Side-chain changes in a minibinder against Parasutterella octanoyltransferase

The target was an octanoyltransferase from Parasutterella, possibly a single domain of the protein.

Target sequence: MKIRHLGLQPYQSVFEKMLHFTRQRNSETEDEIWFCEHAPTYTVGTTCPLLSSDLKNIPIVKTDRGGKITYHGPGQIVCYPLVNLRNRKLYPKAYLSIIQQMLLEFCCSYGVDASLVEGAPGIYLPLLGGFGQFANLAKVASIGLKITNDCTYHGFAININADLSPFKDIDPCGYQGLRAVNLSHYAPLITIDEAEEKLTEKIEEYFA

Starting minibinder, 76 residues: QLLSDDEIIEEVKDFLVENKGWDEDIDVSIDEDTGSISFDGILESDNGSSAWISLDNLYNIEGLTIEEILEVVDSL

This is the structural model for those sequences.
Amino acid sequence: MKIRHLGLQPYQSVFEKMLHFTRQRNSETEDEIWFCEHAPTYTVGTTCPLLSSDLKNIPIVKTDRGGKITYHGPGQIVCYPLVNLRNRKLYPKAYLSIIQQMLLEFCCSYGVDASLVEGAPGIYLPLLGGFGQFANLAKVASIGLKITNDCTYHGFAININADLSPFKDIDPCGYQGLRAVNLSHYAPLITIDEAEEKLTEKIEEYFA
Amino acid sequence: QLLSDDEIIEEVKDFLVENKGWDEDIDVSIDEDTGSISFDGILESDNGSSAWISLDNLYNIEGLTIEEILEVVDSL
Repeated sequence: MKIRHLGLQPYQSVFEKMLHFTRQRNSETEDEIWFCEHAPTYTVGTTCPLLSSDLKNIPIVKTDRGGKITYHGPGQIVCYPLVNLRNRKLYPKAYLSIIQQMLLEFCCSYGVDASLVEGAPGIYLPLLGGFGQFANLAKVASIGLKITNDCTYHGFAININADLSPFKDIDPCGYQGLRAVNLSHYAPLITIDEAEEKLTEKIEEYFA
Repeated sequence: QLLSDDEIIEEVKDFLVENKGWDEDIDVSIDEDTGSISFDGILESDNGSSAWISLDNLYNIEGLTIEEILEVVDSL
């Protein structure tokens, strides 16, 4: 397994590179894990109607990942596991469980009680306020996957110390009261480099 | 006689929801050019959580019986 730390990248170029890698790989191709941050970008999944205009000068990119609209920007770690599930004898459910368990453990390593919400994908942390099913909870990580010919791409994003205001401008379709939060709210000294190093160690532990 | 694409989609959707942990709002489609089948929706993990997943099977299902199609789908 090869791990790449790409730094701050435009979304479109990394998306195109993931597509190329996935289309060109075969059963002998080594799995890769890519870590990056993106310049401010909204992305929409396959089932979301595309808006005709940008949102407050932030570009909107149509993608083939699962899910609806989300936001990427500096201070959010994005991880793209490019894994051949057949070679690892993993079904999609098992792969999802691994990613979620890894993210739960990662958050817990900062002393934060991370949780899951039935029917609402993502990783949630305690945050006073809010309403409905998200009362006293906020989303720290989003998971949106694509699996083509048993090979994964796209992945997950976790908020470390990002500007979260762009999340307020997107409609959380069916998820009223959903708020975003940074891990830095609970661990004020956290840095992207430290968080990425810890995530690297965790993903090596699960995907060795 | 072979099933129509709409009949295949409904049978596959019922199978995925009942057996593989997909949510009832799963979108199942067949690519008319390649004959491949795709799933888009929320998948529940073994620990009770869920995530948005888009899954493409590049196997051409054209000319397969529903039993053969469900066998391919079950392997995913």

The site comprised a target strand from Ile143 to Thr148, a helix bearing Pro92, Lys93, Leu96, Ser97 and Gln100, and the surrounding loops. The starting binder paired its third strand with the target strand and laid its second against the helix. All structures were predicted, and the binding outcomes were computed from their interfaces rather than measured. Each mutant was made from, and compared with, the best design so far, called the reference.

1. S50G removed a side chain from the binder's third strand, where Ser50 had made a backbone hydrogen bond to target Gln100. Predicted binding was far stronger, and the mutant became the reference. Gly50 only grazed target Leu96, Gln100, Pro121 and Gly122, but binder Asn47 gained a hydrogen bond to Gln100 and binder Asp46 packed against target Lys93. Glycine's small size and backbone freedom may have let the neighbouring loop settle against the helix.

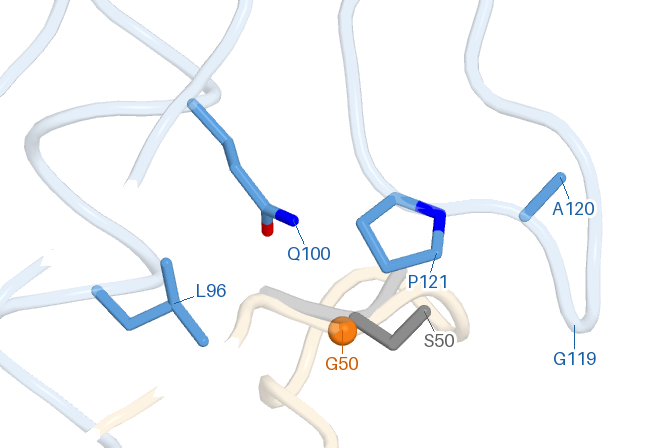
S50G beside target Leu96, Gln100 and Pro121, with the old side chain gray, the new one orange and target residues blue. Throughout, dashed lines are the polar contacts of just the one model drawn; the text counts only contacts that most of the models share.

2. I53V shortened a third-strand residue that had rested on target Leu145 and Ile147, while S75Q replaced a second-helix serine that had brushed target Tyr91. The mutant outperformed the reference in silico, and both changes were kept. Val53 still packed against Leu145, Gln75 lay at the fringe of target Arg86 and Tyr91, and binder Leu43 gained contact with target Leu96. Valine may have fitted the paired strands more comfortably, although neither change was tested alone.

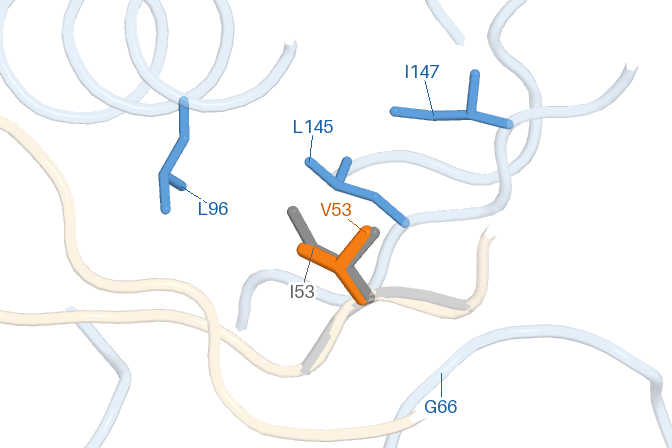
I53V with target Gly66, Leu96, Leu145 and Ile147.

3. N57F and Y59E altered the end of the binder's third strand and the following loop. Asn57 had skimmed target Asn149, and Tyr59 had made no lasting target contact. Predicted affinity increased, and the pair was carried forward. Phe57 and Glu59 engaged the target no more than their predecessors, so the contacts did not explain the gain.

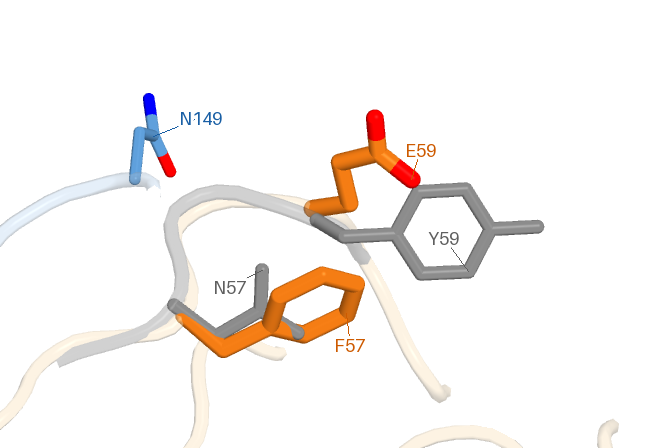
N57F and Y59E with target Asn149.

4. V72I enlarged a residue in the binder's second helix that had no stable contact with the target. The change was predicted to be neutral, and the reference stood. Ile72 also stayed off the interface, probably leaving the extra methyl group little to influence.

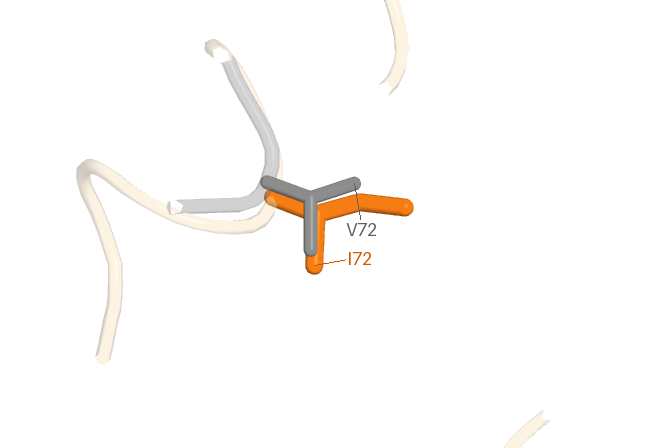
V72I, with no target residue close enough to be drawn.

5. V53R put a long, charged side chain where binder Val53 had packed against target Leu145 and Ile147. The mutant underperformed by a wide margin in silico and was dropped. Its pose could not be predicted with confidence, so no new contacts could be assigned. Arginine was presumably too large and too polar for this hydrophobic patch.

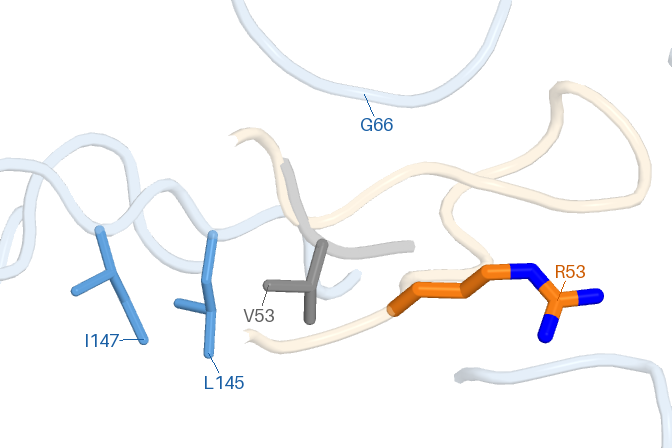
V53R with target Gly66, Leu145 and Ile147.

6. N47D and L76I changed a binder loop and the C-terminus. Asn47 had hydrogen-bonded to target Gln100 and the backbone of Ser97, while Leu76 had lightly touched target Tyr91, Pro92 and Asp150. Predicted binding was far weaker, and neither change was kept. Asp47 lost both hydrogen bonds and lay against target Leu116, whereas Ile76 stayed peripheral. Aspartate lacks asparagine's amide donor, a plausible cause, though L76I could have contributed.

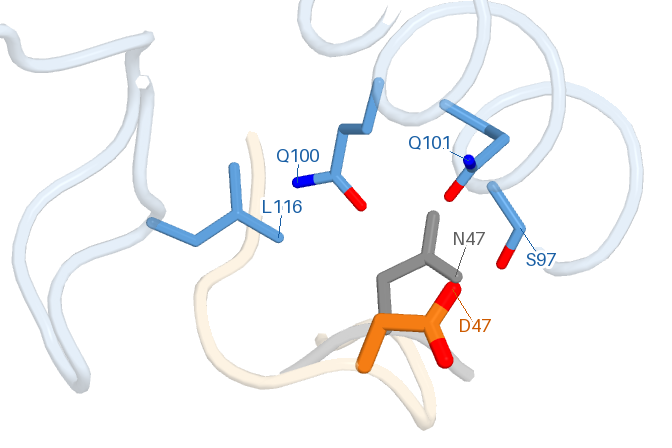
N47D with target Ser97, Gln100, Gln101 and Leu116.

7. G50S and L76F replaced two binder residues with only glancing contacts, Gly50 near target Gln100 and Pro121, and Leu76 near target Pro92 and Asp150. Predicted affinity decreased sharply, leaving the reference in place. Phe76 packed against Pro92 and Asp150. Ser50 recovered its backbone bond to Gln100, but binder Ser45 lost its own bond to that residue, and binder Asp46 lost contacts with the helix. Given the first mutant, serine was the likelier culprit.

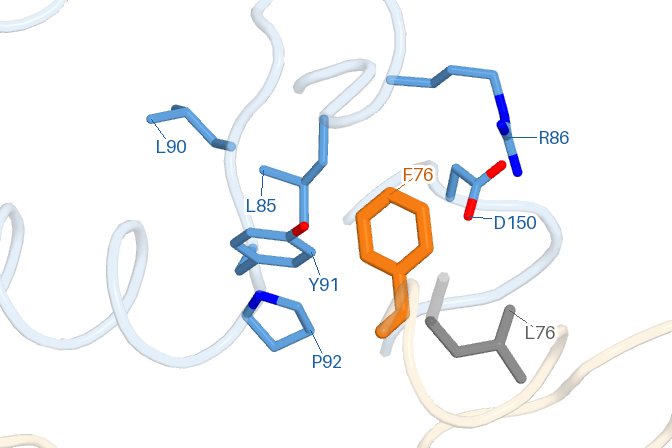
L76F with target Arg86, Tyr91, Pro92 and Asp150.

8. D40E lengthened a second-strand residue that had hydrogen-bonded to target Thr46, and F57H exchanged a ring that had grazed target Asn149. The mutant performed about as well as the reference in silico and was not adopted. Glu40 kept the bond and added packing against target Thr47, while His57 remained marginal. Either acidic side chain apparently served beside Thr46.

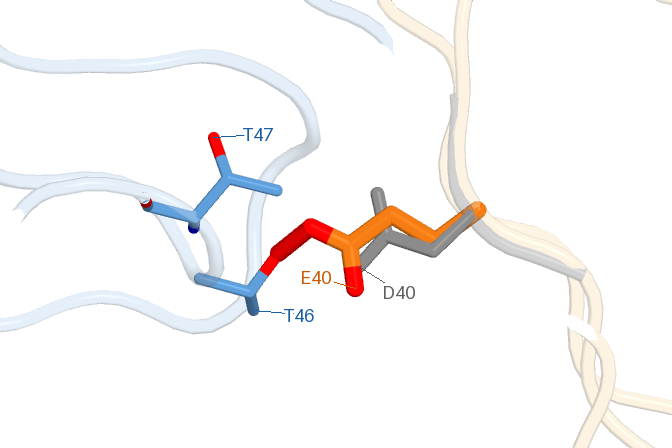
D40E with target Thr46 and Thr47.

9. S45L was combined with V72I, away from the interface. Binder Ser45 had rested on target Leu96 and Ser97 and hydrogen-bonded to Gln100. Predicted binding was essentially unchanged, so the reference stayed. Leu45 gave up the hydrogen bond and packed against target Lys93, Leu96 and Ser97. Binder Asp46 and Asn47 lost bonds to Ser97, while binder Gly48 and Ser49 gained bonds to target Gly119 and Gln100, respectively. These gains and losses may have cancelled.

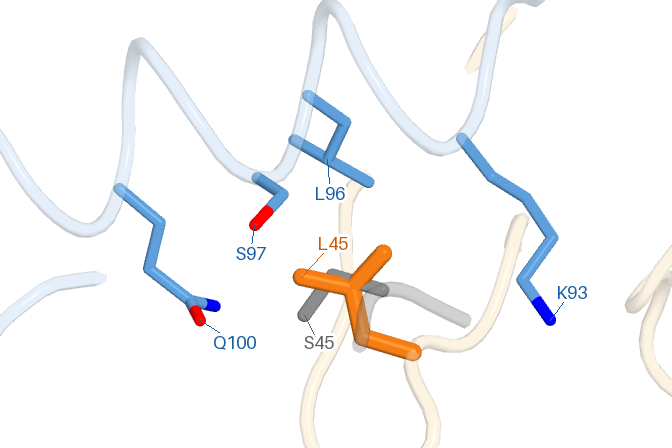
S45L with target Lys93, Leu96, Ser97 and Gln100.

10. L55F introduced an aromatic ring in the third strand, where binder Leu55 had leaned on target Ile147. The change was predicted to be deleterious and was discarded. Phe55 reached target Pro92 as well as Ile147, so lost contact did not account for the result. The rigid ring may have fitted the space less well than leucine.

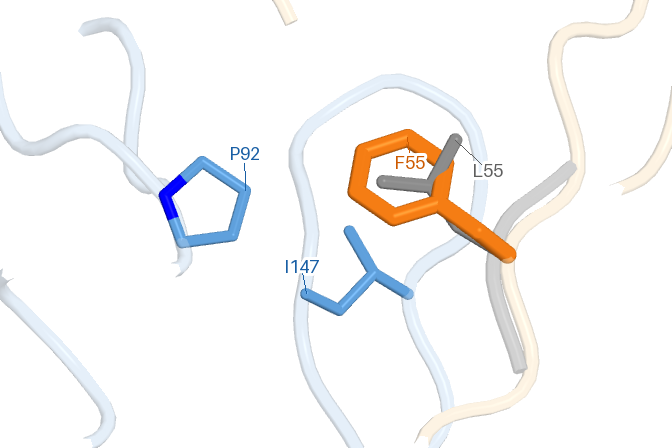
L55F with target Pro92 and Ile147.

11. S45N and L55T were made together. Binder Ser45 had contacted target Leu96, Ser97 and Gln100, and binder Leu55 had covered target Ile147. In silico, the mutant greatly underperformed the reference, which was retained. Asn45 kept the Gln100 bond but shifted its packing to target Lys93, Thr55 scarcely reached Ile147, and binder Leu43 lost contact with Leu96. Poorer hydrophobic packing on both helix and strand was a likely cause, though the two changes could not be separated.

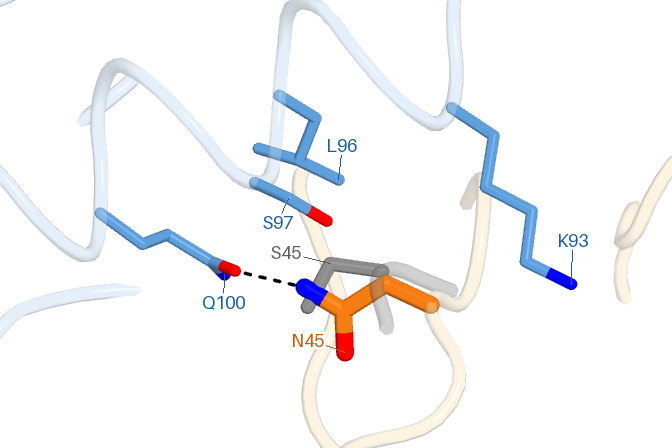
S45N with target Lys93, Leu96, Ser97 and Gln100.

12. G50S was paired with L58P. Binder Gly50 had sat lightly against target Gln100 and Pro121, while binder Leu58 had packed against target Thr148 and Asn149 and made a backbone hydrogen bond to the latter. The pair was predicted to be strongly deleterious and was rejected. Pro58, which has no backbone amide hydrogen, kept only the packing with Asn149. Ser50 again bonded to Gln100 as binder Ser45 lost its helix contacts. Both changes may have carried a cost.

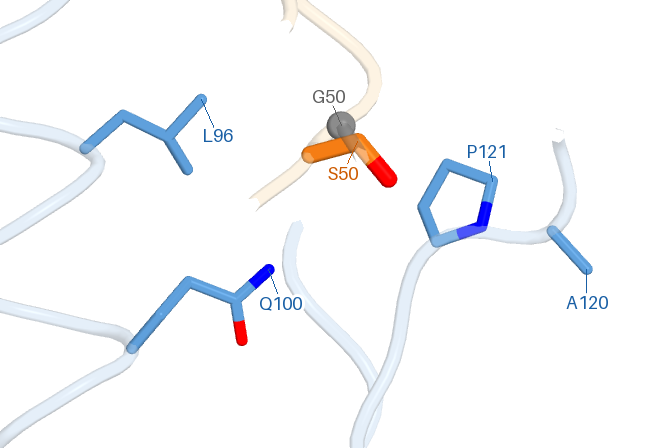
G50S with target Leu96, Gln100, Ala120 and Pro121.

13. L43I moved the branch point of a second-strand side chain that had packed against target Pro92, Lys93 and Leu96. L76K placed a positive side chain where the binder's last residue had brushed target Tyr91, Pro92 and Asp150. A large decrease in predicted affinity followed, and the reference held. Ile43 lost Leu96, while Lys76 formed a salt bridge with Asp150 but also approached target Arg86. Lost packing, charge repulsion or both could have been responsible.

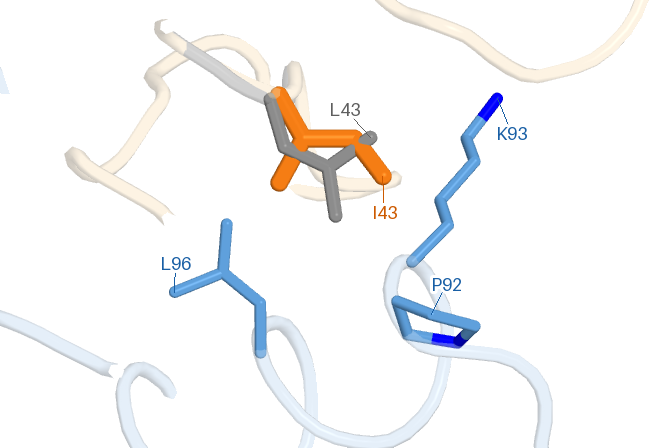
L43I with target Pro92, Lys93 and Leu96.

14. E44R reversed the charge of a binder residue that had hardly touched target Lys93 and Leu96. S49I replaced a serine that had rested on target Leu116 and hydrogen-bonded to the backbone of Val117. Together they were predicted to be neutral and were not kept. Arg44 formed a salt bridge with target Glu118, and Ile49 spread across Leu116, Val117 and Glu118. However, binder Asp46 lost its salt bridge to Lys93 and binder Asn47 left target Ser97, perhaps offsetting the gains.

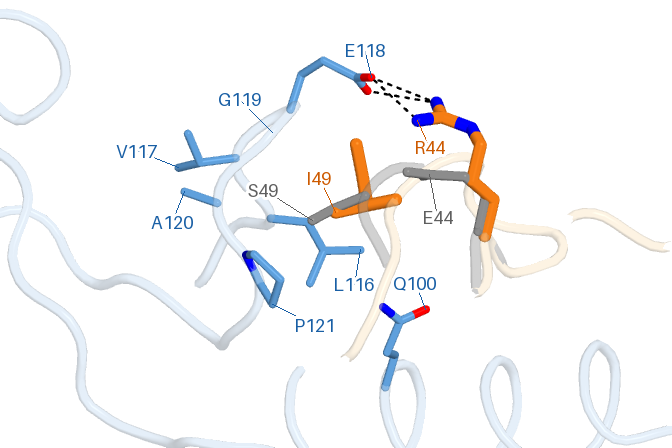
S49I and E44R with target Gln100, Leu116, Val117 and Glu118.

15. A51V and F57M both lay in the binder's third strand. Ala51 had nestled against target Leu96 and Ile143, and Phe57 had skimmed target Asn149. Predicted binding was weaker, and the mutant was set aside. Val51 added contacts with target Gln100 and Leu145, while Met57 made no steady contact. Binder Val53 lost its packing against Leu145, and binder Asp46 its salt bridge to target Lys93. The larger residue at 51 may have crowded the interface, although F57M was not ruled out.

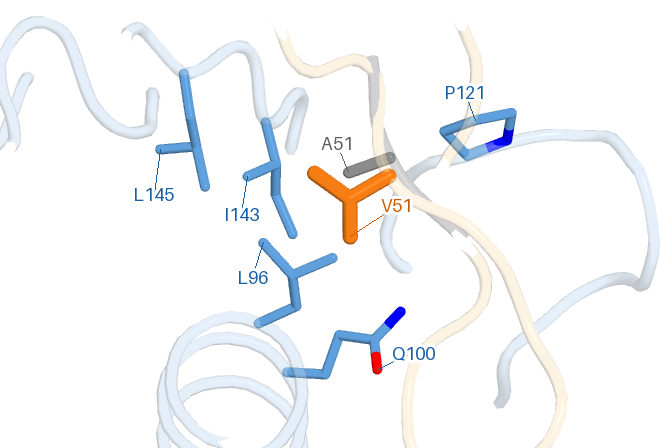
A51V with target Leu96, Gln100, Ile143 and Leu145.

The best design overall was the third mutant, carrying S50G, I53V, N57F, Y59E and S75Q. It far outperformed the starting design in silico, and its interface was predicted with confidence.

Final sequence: QLLSDDEIIEEVKDFLVENKGWDEDIDVSIDEDTGSISFDGILESDNGSGAWVSLDFLENIEGLTIEEILEVVDQL

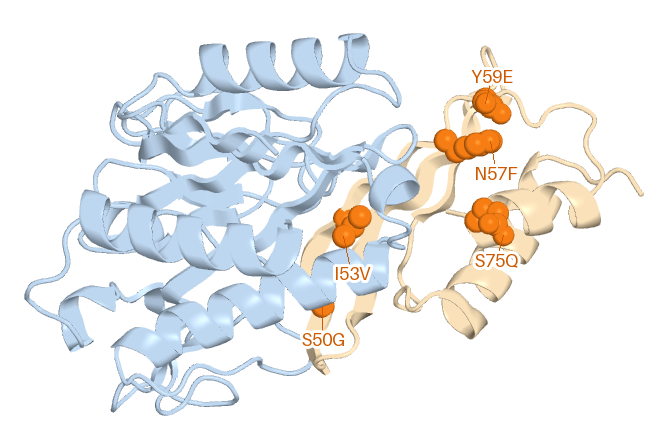
The final complex, with the target pale blue, the binder pale orange and side chains that differ from the start shown as orange spheres.

The predictions favored a binder strand paired with target Leu145, Ile147 and Asn149 through the backbones of Trp52, Ser54 and Asp56. Trp52 also covered the target's Gly66 to Lys68 loop, and Asp56 formed a salt bridge with target Lys146, although these three binder residues were never varied. Around them, the clearest preference was for glycine at 50, followed by modest aliphatic side chains: Ala51, Val53, Leu55 and Leu58. Against the target helix, the favored design used Leu43 for hydrophobic packing, Asp46 to pair with target Lys93, and Ser45 and Asn47 to hydrogen-bond with target Gln100.

The predictions disfavored serine at binder position 50, arginine at 53 and phenylalanine at 55. Mutants containing L43I, N47D, A51V, L55T or L58P also fared worse, but each carried a second change. Positions 40, 44, 45, 49, 57 and 72 tolerated some substitution. Added contacts or salt bridges did not by themselves improve predicted binding, and they often came with the loss of existing ones.